Interviewer: What chemical problem does this site pose for a binder?

Designer: It asks for two things at once. The target, Immunity MXAN-0049 protein domain-containing protein from Sphingomonadaceae, offers stretches of strand whose backbone can pair with a binder's backbone. Between and beside them lie greasy patches of leucine, isoleucine, valine and phenylalanine, broken up by polar and charged residues. A binder has to line up its own strands while matching each side chain to the patch beneath it. The structures and the outcomes we discuss are all computer predictions, not measurements, so real binding remains unknown.

Interviewer: Here are the two chains, the second being a 78-residue minibinder and our first parent sequence.

Target sequence: MAPLNSIKDHEPPQCYITAKSYKSLASLISLNGLLAVDERMKAIIERLEPGIHQLFPIEIRMPRGKLYPKQYHLLVVGQDIDAFSPEKSEEGSYRSYGPEYSGYYTLIDSKKEISGLAFSKTAFGRAHLWRERALNGKLTCLSDQLEAEAVKAGLRLPKHYRMMEVSP

Starting binder sequence: GIFAINNQADAIKGIIIPLPISIVRIPIRTYLPRPRPPRRGRRRYRVRREGNRVVFEIDEGSEDSFEDLLEDARELLQ

This is the structural model for those sequences.
Amino acid sequence: MAPLNSIKDHEPPQCYITAKSYKSLASLISLNGLLAVDERMKAIIERLEPGIHQLFPIEIRMPRGKLYPKQYHLLVVGQDIDAFSPEKSEEGSYRSYGPEYSGYYTLIDSKKEISGLAFSKTAFGRAHLWRERALNGKLTCLSDQLEAEAVKAGLRLPKHYRMMEVSP
Amino acid sequence: GIFAINNQADAIKGIIIPLPISIVRIPIRTYLPRPRPPRRGRRRYRVRREGNRVVFEIDEGSEDSFEDLLEDARELLQ
């Protein structure tokens, strides 16, 4: 697919129109499954992992055309890592897709708390932000350092759950 | 240590307009090439081409990922 540089330079920003009004949004949000971050969260991510992720400006609009007054960017997480360790995870914490799709798993209930999942430190290493490949893009993982820097800066994060780190 | 976010939990419902074509060409690093499982259930969005853009209207309750949308957009531009 050829680049469209002249079109990119003049394309309008993306717009997400929320179903209801919000007075305050978190610094990392899910727009119906698409991740977006405000400027402060964007700055932390780019500092910790420069050149790895991509960020595209998006306007958040609300009912009656009201613009949410802070800039957000769609976050395309630029690394997809196979760190999930089902063998060391708690029984019943995940489901398989069956033998035809070996190495892929899913959450038991996408709207409940996530617990009991284990991740290999050898596999994710020094990564700070990735999509877990074994969970088919449904789970985004953060390092302790990324979470701690966001919290120390006073940024709101969505619900997030500590996972088990295993070795190897 | 490590924390996890479920991309679908507590999602802000709405629609995205427009989705520029340039987004669909971003390489996503893949550790191992293996076939992805087929989607479960119905596609919960409509997709159409508007010139050099792909427009997605994402229904409430969609479980499709950004990667799924990018793949559909690539197919439309073939």
């Amino acid at each position: 697919m050829a680049p469209l540089n002249s079109i990119k330079d003049h394309e309008p920003p993306q717009c997400y129109i929320t179903a209801k009004s919000y007075k305050s949004l978190a610094s990392l949000i899910s727009l119906n499954g698409l991740l977006a971050v405000d400027e402060r969260m964007k700055a932390i991510i780019e500092r910790l992992e420069p050149g790895i992720h991509q960020l595209f400006p998006i306007e958040i609009r609300m009912p009656r055309g009201k613009l949410y007054p802070k800039q957000y960017h769609l976050l395309v997480v630029g690394q997809d890592i196979d760190a999930f360790s089902p063998e060391k995870s708690e029984e019943g914490s995940y489901r398989s897709y069956g033998p035809e799709y070996s190495g892929y798993y899913t959450l038991i209930d996408s709207k409940k708390e996530i617990s009991g999942l284990a991740f290999s430190k050898t596999a994710f290493g020094r990564a700070h932000l990735w999509r877990e490949r074994a969970l088919n893009g449904k789970l985004t993982c953060l390092s302790d350092q990324l979470e701690a820097e966001a919290v120390k800066a006073g940024l709101r994060l969505p619900k997030h759950y500590r996972m088990m780190e295993v070795s190897p | 240590g490590i924390f996890a976010i479920n991309n679908q939990a507590d999602a802000i419902k709405g629609i995205i307009i427009p989705l520029p074509i340039s987004i669909v060409r971003i390489p996503i690093r893949t550790y191992l090439p293996r076939p992805r499982p087929p989607r479960r259930g119905r596609r919960r969005y409509r997709v159409r081409r508007e010139g050099n853009r792909v427009v997605f209207e994402i229904d409430e309750g969609s479980e499709d990922s950004f990667e799924d949308l990018l793949e559909d957009a690539r197919e439309l531009l073939q």

Interviewer: Begin with binder Asn6, in the first strand. What does the edit asparagine 6 to glutamine do?

Designer: Computed binding stays about level, so the parent sequence is kept. Asn6 lies against target Leu107, and its side chain hydrogen-bonds to the backbone of Ser110. Gln6 gives up that bond but reaches Leu107, Ile114 and Leu139. The longer side chain probably trades one kind of contact for another, with no clear profit.

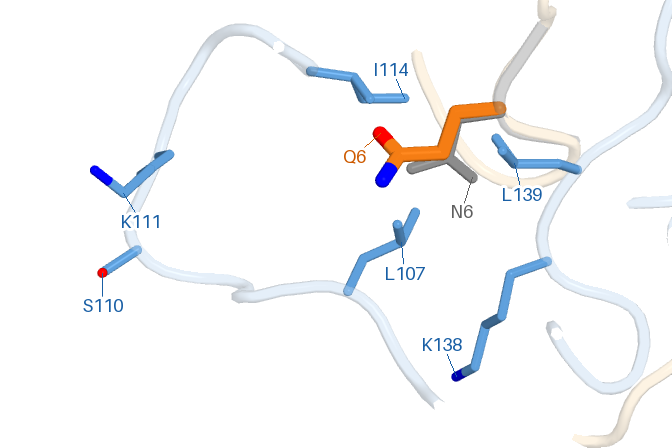
Asparagine 6 to glutamine beside target residues Leu107, Ser110, Ile114 and Leu139, with the old side chain in gray, the new one in orange and the target in blue. Dashes in these pictures mark polar contacts in a single prediction; the text counts only contacts that most of the models share.

Interviewer: Next is Ile23, in the binder's first helix. The edit is isoleucine 23 to tyrosine.

Designer: There is no real change in computed binding, and isoleucine stays. Ile23 rests on target Phe56. Tyr23 keeps that contact, adds Ile7 and Glu11, and its side chain hydrogen-bonds to the backbone of Ile7. Meanwhile, the neighboring Ile26 loses its own hold on Phe56. An aromatic ring seems to suit this greasy spot about as well as isoleucine does.

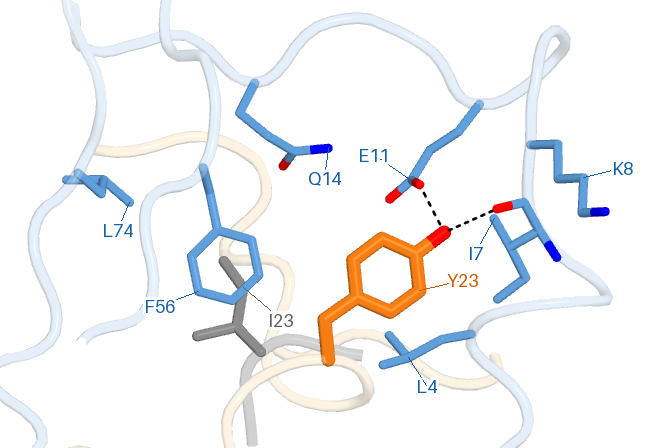
Isoleucine 23 to tyrosine near target residues Ile7, Glu11 and Phe56.

Interviewer: Arg40 sits in a binder loop. What happens with arginine 40 to glutamate, a full reversal of charge?

Designer: Computed binding hardly moves, and the parent sequence is unchanged. Arg40 lies against target Tyr97, while Glu40 only grazes it. No charged partner is seen for the arginine here, which may be why reversing the charge matters so little.

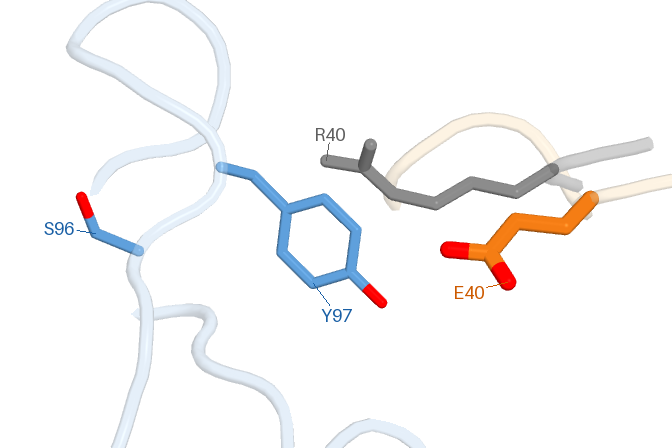
Arginine 40 to glutamate beside target residues Ser96 and Tyr97.

Interviewer: Now a residue in the fourth strand, close to target Asn32: isoleucine 58 to proline.

Designer: This variant comes out level with its parent, so Ile58 remains. The isoleucine rests on Asn32, and the proline makes only slight contact there. Nearby, Asp59 loses a backbone hydrogen bond to Asn32 while Arg44 gains a side-chain one. A greasy side chain has little to gain from a polar asparagine, which may explain why losing it costs so little.

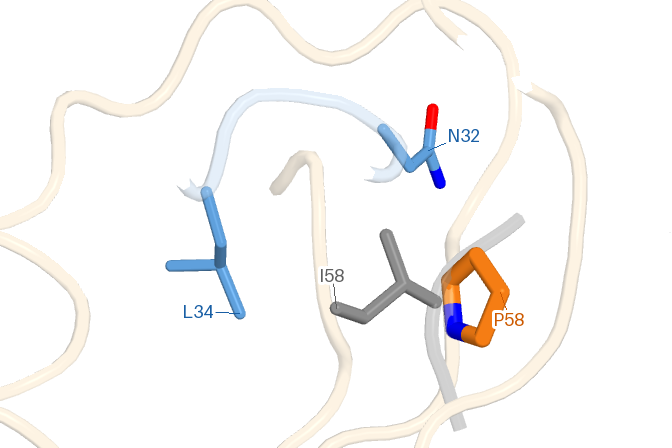
Isoleucine 58 to proline near target residues Asn32 and Leu34.

Interviewer: Pro38 is in the same loop as Arg40. The edit is proline 38 to lysine.

Designer: Computed binding is much the same, and proline is retained. Pro38 lies against target Tyr101; Lys38 has no lasting contact with the target at all. The predicted pose also shifts, and binder residues Ala11, Pro20 and Ile26 each lose a contact. With that much moving at once, the contacts don't explain why the result holds level.

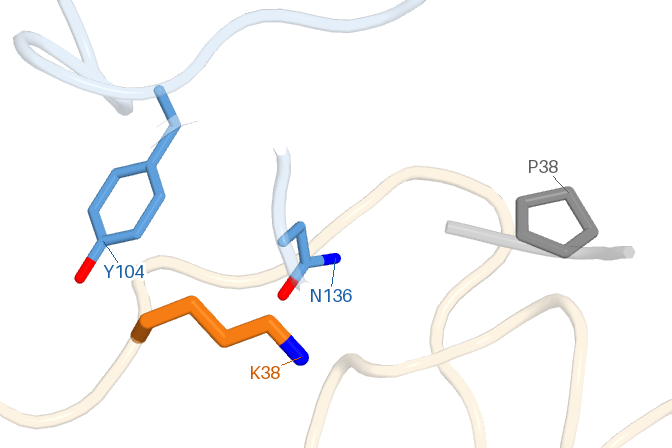
Proline 38 to lysine, with target residues Tyr104 and Asn136 and the old binder laid onto the new pose.

Interviewer: Ile12 is in the loop leading into the second strand. What does isoleucine 12 to alanine do?

Designer: Computed binding goes down, and the edit is dropped. In the parent sequence, Ile12 nestles among target Thr18, Tyr22, Ile29 and Leu31, and its backbone bonds with Tyr16, Ser30 and Asn32. For the alanine variant, the prediction doesn't settle on a trustworthy arrangement, so there are no new contacts to compare. Losing greasy bulk is a possible cause, but only a tentative one.

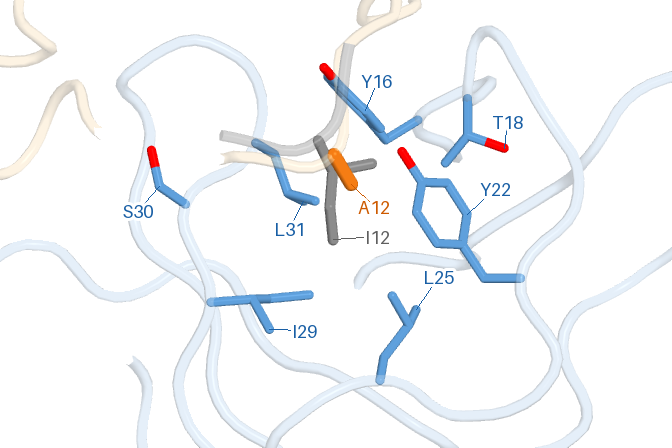
Isoleucine 12 to alanine, with target residues Tyr16, Thr18, Tyr22, Ile29, Ser30 and Leu31.

Interviewer: Back to position 58, this time with a long, charged side chain: isoleucine 58 to lysine.

Designer: Again computed binding barely shifts, and isoleucine is kept. Lys58 still lies against target Asn32, and its side chain adds a hydrogen bond to that residue's backbone. Ile26 loses its contact with Phe56. Isoleucine, proline and lysine all score alike here, which suggests that the position asks little of its side chain.

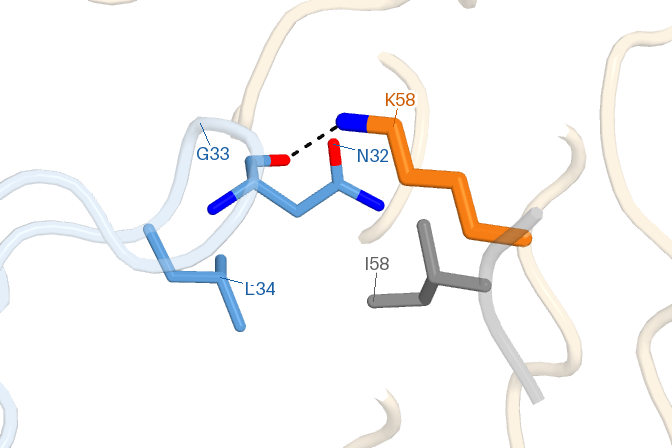
Isoleucine 58 to lysine beside target residues Asn32, Gly33 and Leu34.

Interviewer: Arg34 is in the loop after the first helix. The edit is arginine 34 to aspartate.

Designer: No meaningful difference in computed binding, so the arginine stays. That is notable, because Arg34 forms a salt bridge with target Asp82, and its side chain bonds to the backbone of Gly103. Asp34 merely brushes Asn136. Arg34 also sits close to target Arg133, a like charge, so the edit may remove a repulsion along with the attraction. The pose shifts too, which blurs the comparison.

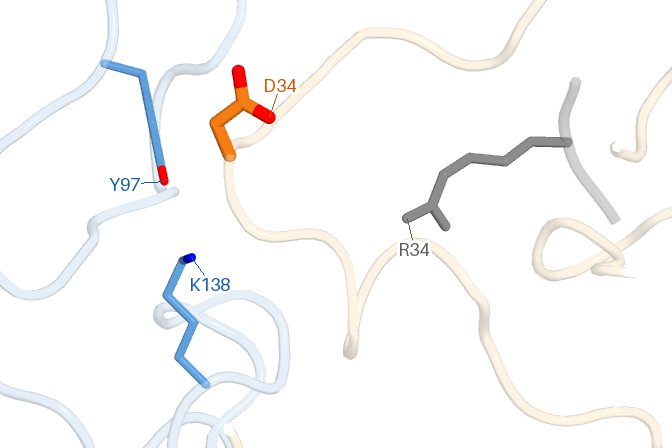
Arginine 34 to aspartate, with target residues Tyr97 and Lys138 and the old binder laid onto the new pose.

Interviewer: Gln8 sits in the loop just after the first strand. How does glutamine 8 to methionine fare?

Designer: Computed binding goes up, and this variant becomes the parent sequence. Gln8 makes only passing contact with target Asn32 and Gly33, whereas Met8 settles firmly against Asn32. Phe66, in the binder's second helix, also comes to rest on Asn32 and pairs with it backbone to backbone. Some other contacts disappear, including those of Ile58 and Asp59 with Asn32. A likely reason for the gain is that methionine, being less polar, pays less to be buried than glutamine does.

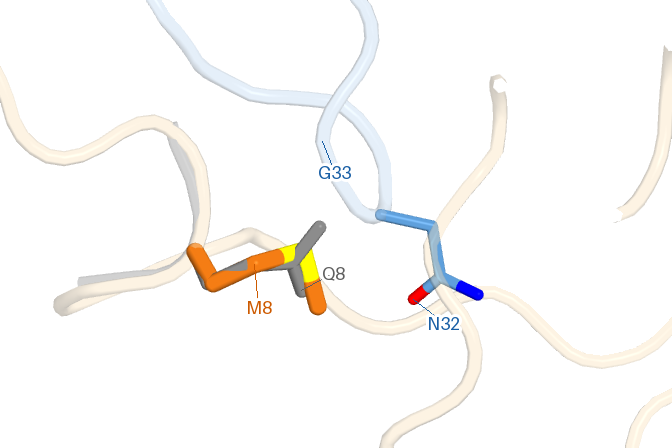
Glutamine 8 to methionine against target residues Asn32 and Gly33.

Interviewer: With Met8 in place, consider Leu19 in the second strand. The edit is leucine 19 to alanine.

Designer: Computed binding goes down, so leucine remains. Leu19 only skims target Gln14 and Leu74 in the parent sequence. Ala19 loses touch with Leu74 and just reaches Glu11 and Gln14, while the neighboring Pro20 lets go of Gln14. The smaller side chain probably leaves space unfilled, though contacts this light don't fully account for the drop.

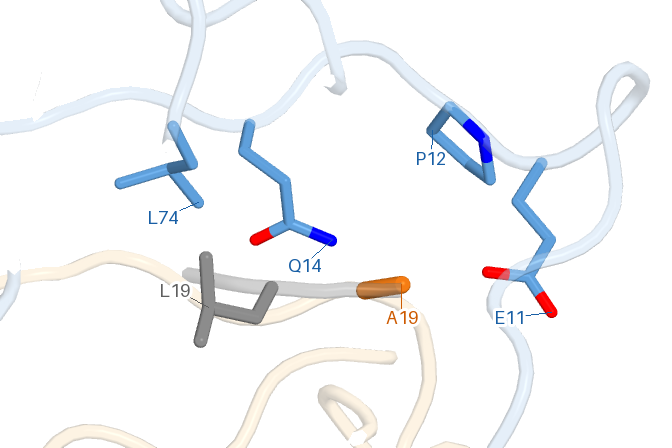
Leucine 19 to alanine near target residues Glu11, Pro12, Gln14 and Leu74.

Interviewer: Position 12 returns, now as isoleucine 12 to serine.

Designer: Computed binding holds steady, and Ile12 is kept. Ser12 gives up the greasy contacts with target Thr18, Tyr22, Ile29 and Leu31, but its backbone still bonds with Tyr16, Ser30 and Asn32. That backbone pairing may be what holds the loop in place. It also weakens the idea that lost bulk alone explains the alanine result, although alanine was judged before Met8 arrived, so the two aren't strictly comparable.

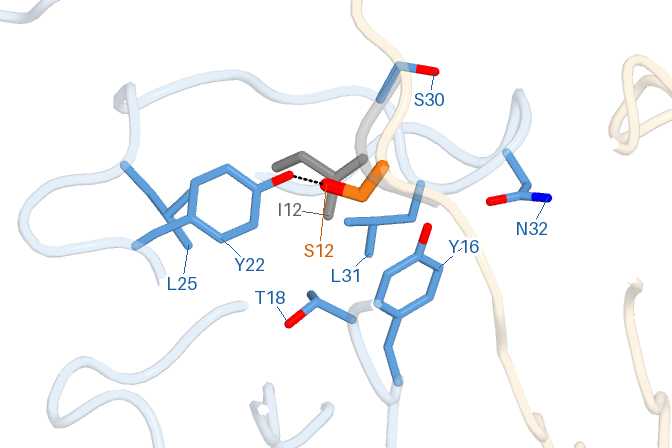
Isoleucine 12 to serine, with target residues Tyr16, Thr18, Tyr22, Ser30, Leu31 and Asn32.

Interviewer: What about Glu67, in the second helix? The edit is glutamate 67 to alanine.

Designer: The prediction is nearly indifferent, and the parent sequence stands. Glu67 lies near target Arg131 and Gly137 with only slight contact, and Ala67 has no steady contact. The charges of glutamate and arginine are opposite, but at this point they form no salt bridge, so there is probably little to lose.

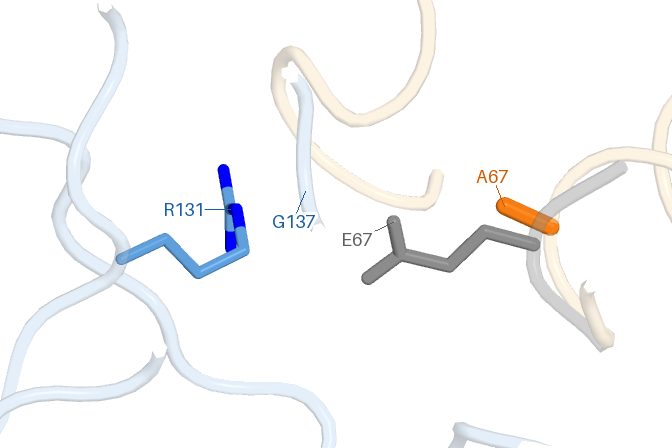
Glutamate 67 to alanine beside target residues Arg131 and Gly137.

Interviewer: Phe3 is in the middle of the first strand. What does phenylalanine 3 to leucine do?

Designer: Computed binding stays where it is, and phenylalanine is retained. Phe3 pairs backbone to backbone with target Leu142, and its ring lies across Asp144, Glu147, His160, Tyr161 and Arg162. Leu3 keeps the pairing and the contacts with Glu147, His160 and Arg162, but loses Asp144 and Tyr161. Leucine is still greasy, which may be enough here.

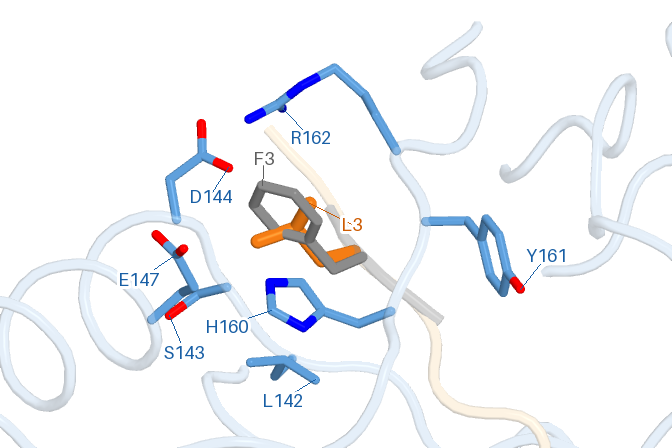
Phenylalanine 3 to leucine among target residues Leu142, Asp144, Glu147, His160, Tyr161 and Arg162.

Interviewer: Tyr31 is near the end of the first helix. The edit is tyrosine 31 to leucine.

Designer: Little separates the two in computed binding, so tyrosine stays. Tyr31 just meets target Arg133, and Leu31 just meets Asp80. Around it, Arg34 and Ile58 gain contacts while Phe66 loses its hold on Asn32. Since neither side chain is well engaged, a level result is unsurprising.

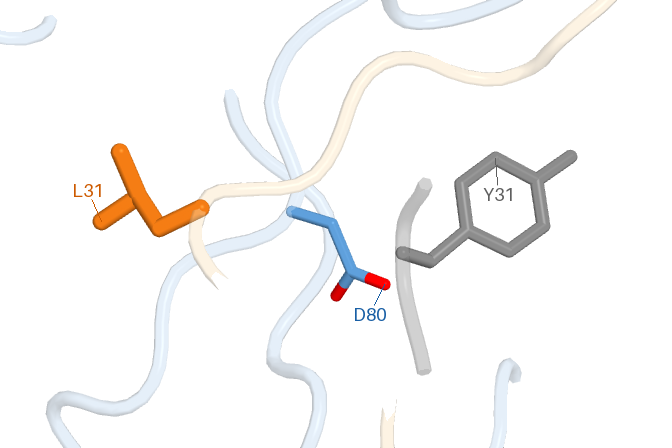
Tyrosine 31 to leucine near target residue Asp80, with the old binder laid onto the new pose.

Interviewer: Position 3 again, with a more flexible side chain: phenylalanine 3 to methionine.

Designer: Computed binding is flat once more, and Phe3 is kept. Met3 preserves the backbone pairing with target Leu142 and, like leucine, touches Glu147, His160 and Arg162 but not Asp144 or Tyr161. Three greasy side chains now give similar results, so the position seems to accept different shapes of that kind.

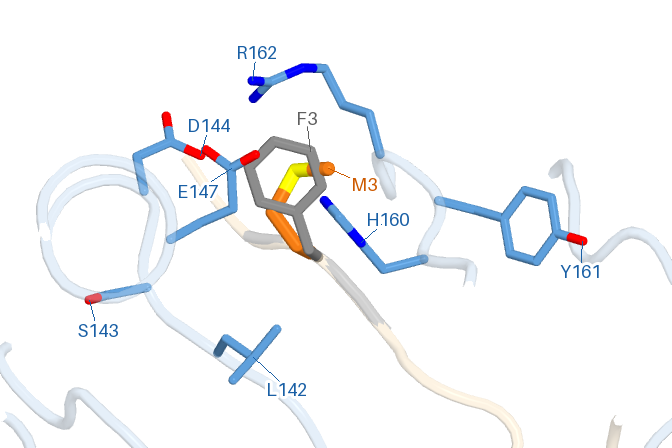
Phenylalanine 3 to methionine among target residues Leu142, Asp144, Glu147, His160, Tyr161 and Arg162.

Interviewer: Pro18 lies in the second strand, alongside the target's own strand. How does proline 18 to lysine do?

Designer: Computed binding goes up, and Lys18 joins Met8 in the parent sequence. Pro18 rests on target Cys15 without any backbone bond. Lys18 keeps that contact and adds backbone-to-backbone pairing with Cys15. Proline lacks the backbone N–H that strands commonly use to pair, so removing it is a plausible source of the gain.

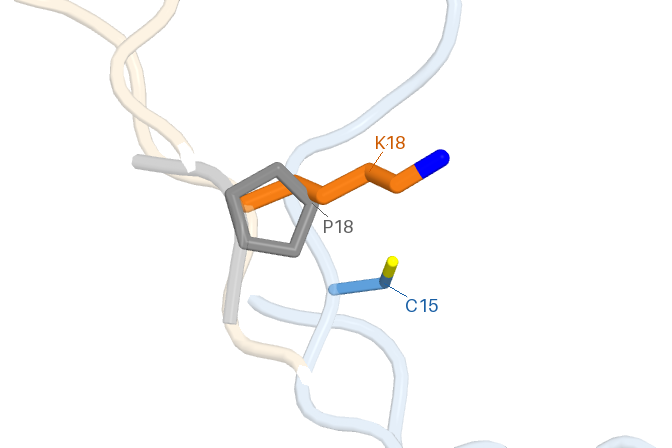
Proline 18 to lysine against target residue Cys15.

Interviewer: Another proline, this one inside the first helix: proline 27 to isoleucine.

Designer: Computed binding goes up by a wide margin, and the edit is carried forward. Pro27 has no steady contact with the target, while Ile27 lies against target Val76. Thr30 and Tyr31 also reach Val76, and Tyr31's side chain bonds to the backbone of Val77. A few contacts elsewhere are lost. Isoleucine likely helps by offering a greasy surface to valine, and swapping out a proline may also ease the helix.

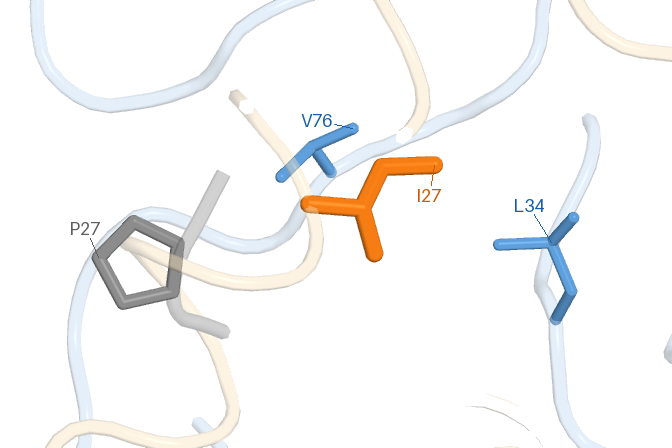
Proline 27 to isoleucine near target residues Leu34 and Val76, with the old binder laid onto the new pose.

Interviewer: And lysine 18 to asparagine, now that Ile27 is in the parent sequence?

Designer: Computed binding shows no clear movement, so Lys18 stays. In this parent sequence, Lys18 pairs through its backbone with target Gln14 and lies against Tyr16. Asn18 loses the Tyr16 contact but pairs with Cys15 instead. Both side chains allow backbone pairing, which fits the idea that leaving proline behind matters more than lysine's charge.

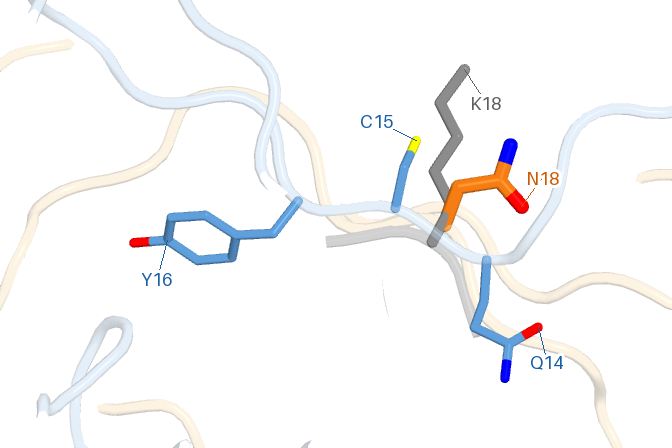
Lysine 18 to asparagine beside target residues Gln14, Cys15 and Tyr16.

Interviewer: Which sequence ends up as the overall best?

Designer: The one carrying methionine 8, lysine 18 and isoleucine 27. Its computed binding is far above that of the starting design, and its interface is predicted with confidence.

Final binder sequence: GIFAINNMADAIKGIIIKLPISIVRIIIRTYLPRPRPPRRGRRRYRVRREGNRVVFEIDEGSEDSFEDLLEDARELLQ

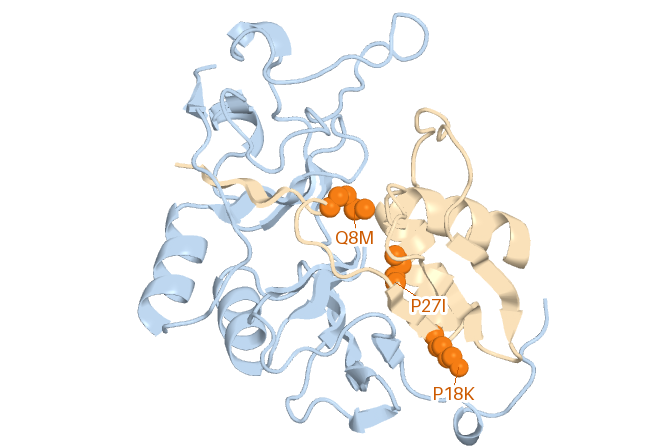
The whole final complex, with the target in pale blue, the binder in pale orange and the side chains that differ from the start as orange spheres.

Interviewer: So what does this target want from a binder?

Designer: The predictions favor two well-paired strands with greasy side chains placed between them. In the first strand, binder residues 2 to 5 pair with the target's backbone, and position 3 accepts phenylalanine, leucine or methionine. In the second strand, position 18 favors a residue that can pair through its backbone; lysine and asparagine do equally well, and both leave proline out. Position 19 favors leucine over alanine.

The greasy contacts matter too. Methionine is favored over glutamine at position 8, against target Asn32. In the first helix, isoleucine is strongly favored over proline at position 27, against Val76, while position 23 takes isoleucine or tyrosine against Phe56. Position 12 is less certain: alanine lowers computed binding and serine doesn't, so isoleucine is simply the cautious choice.

Other places are forgiving. Single edits at positions 6, 31, 34, 38, 40, 58 and 67 leave computed binding about level, even when a charge is reversed or a salt bridge disappears. That holds for each edit alone, not for all of them together.

What to avoid, then, is proline at positions 18 and 27, though position 58 tolerates it, and trimming Leu19. An added charge or hydrogen bond at the rim isn't expected to pay off by itself.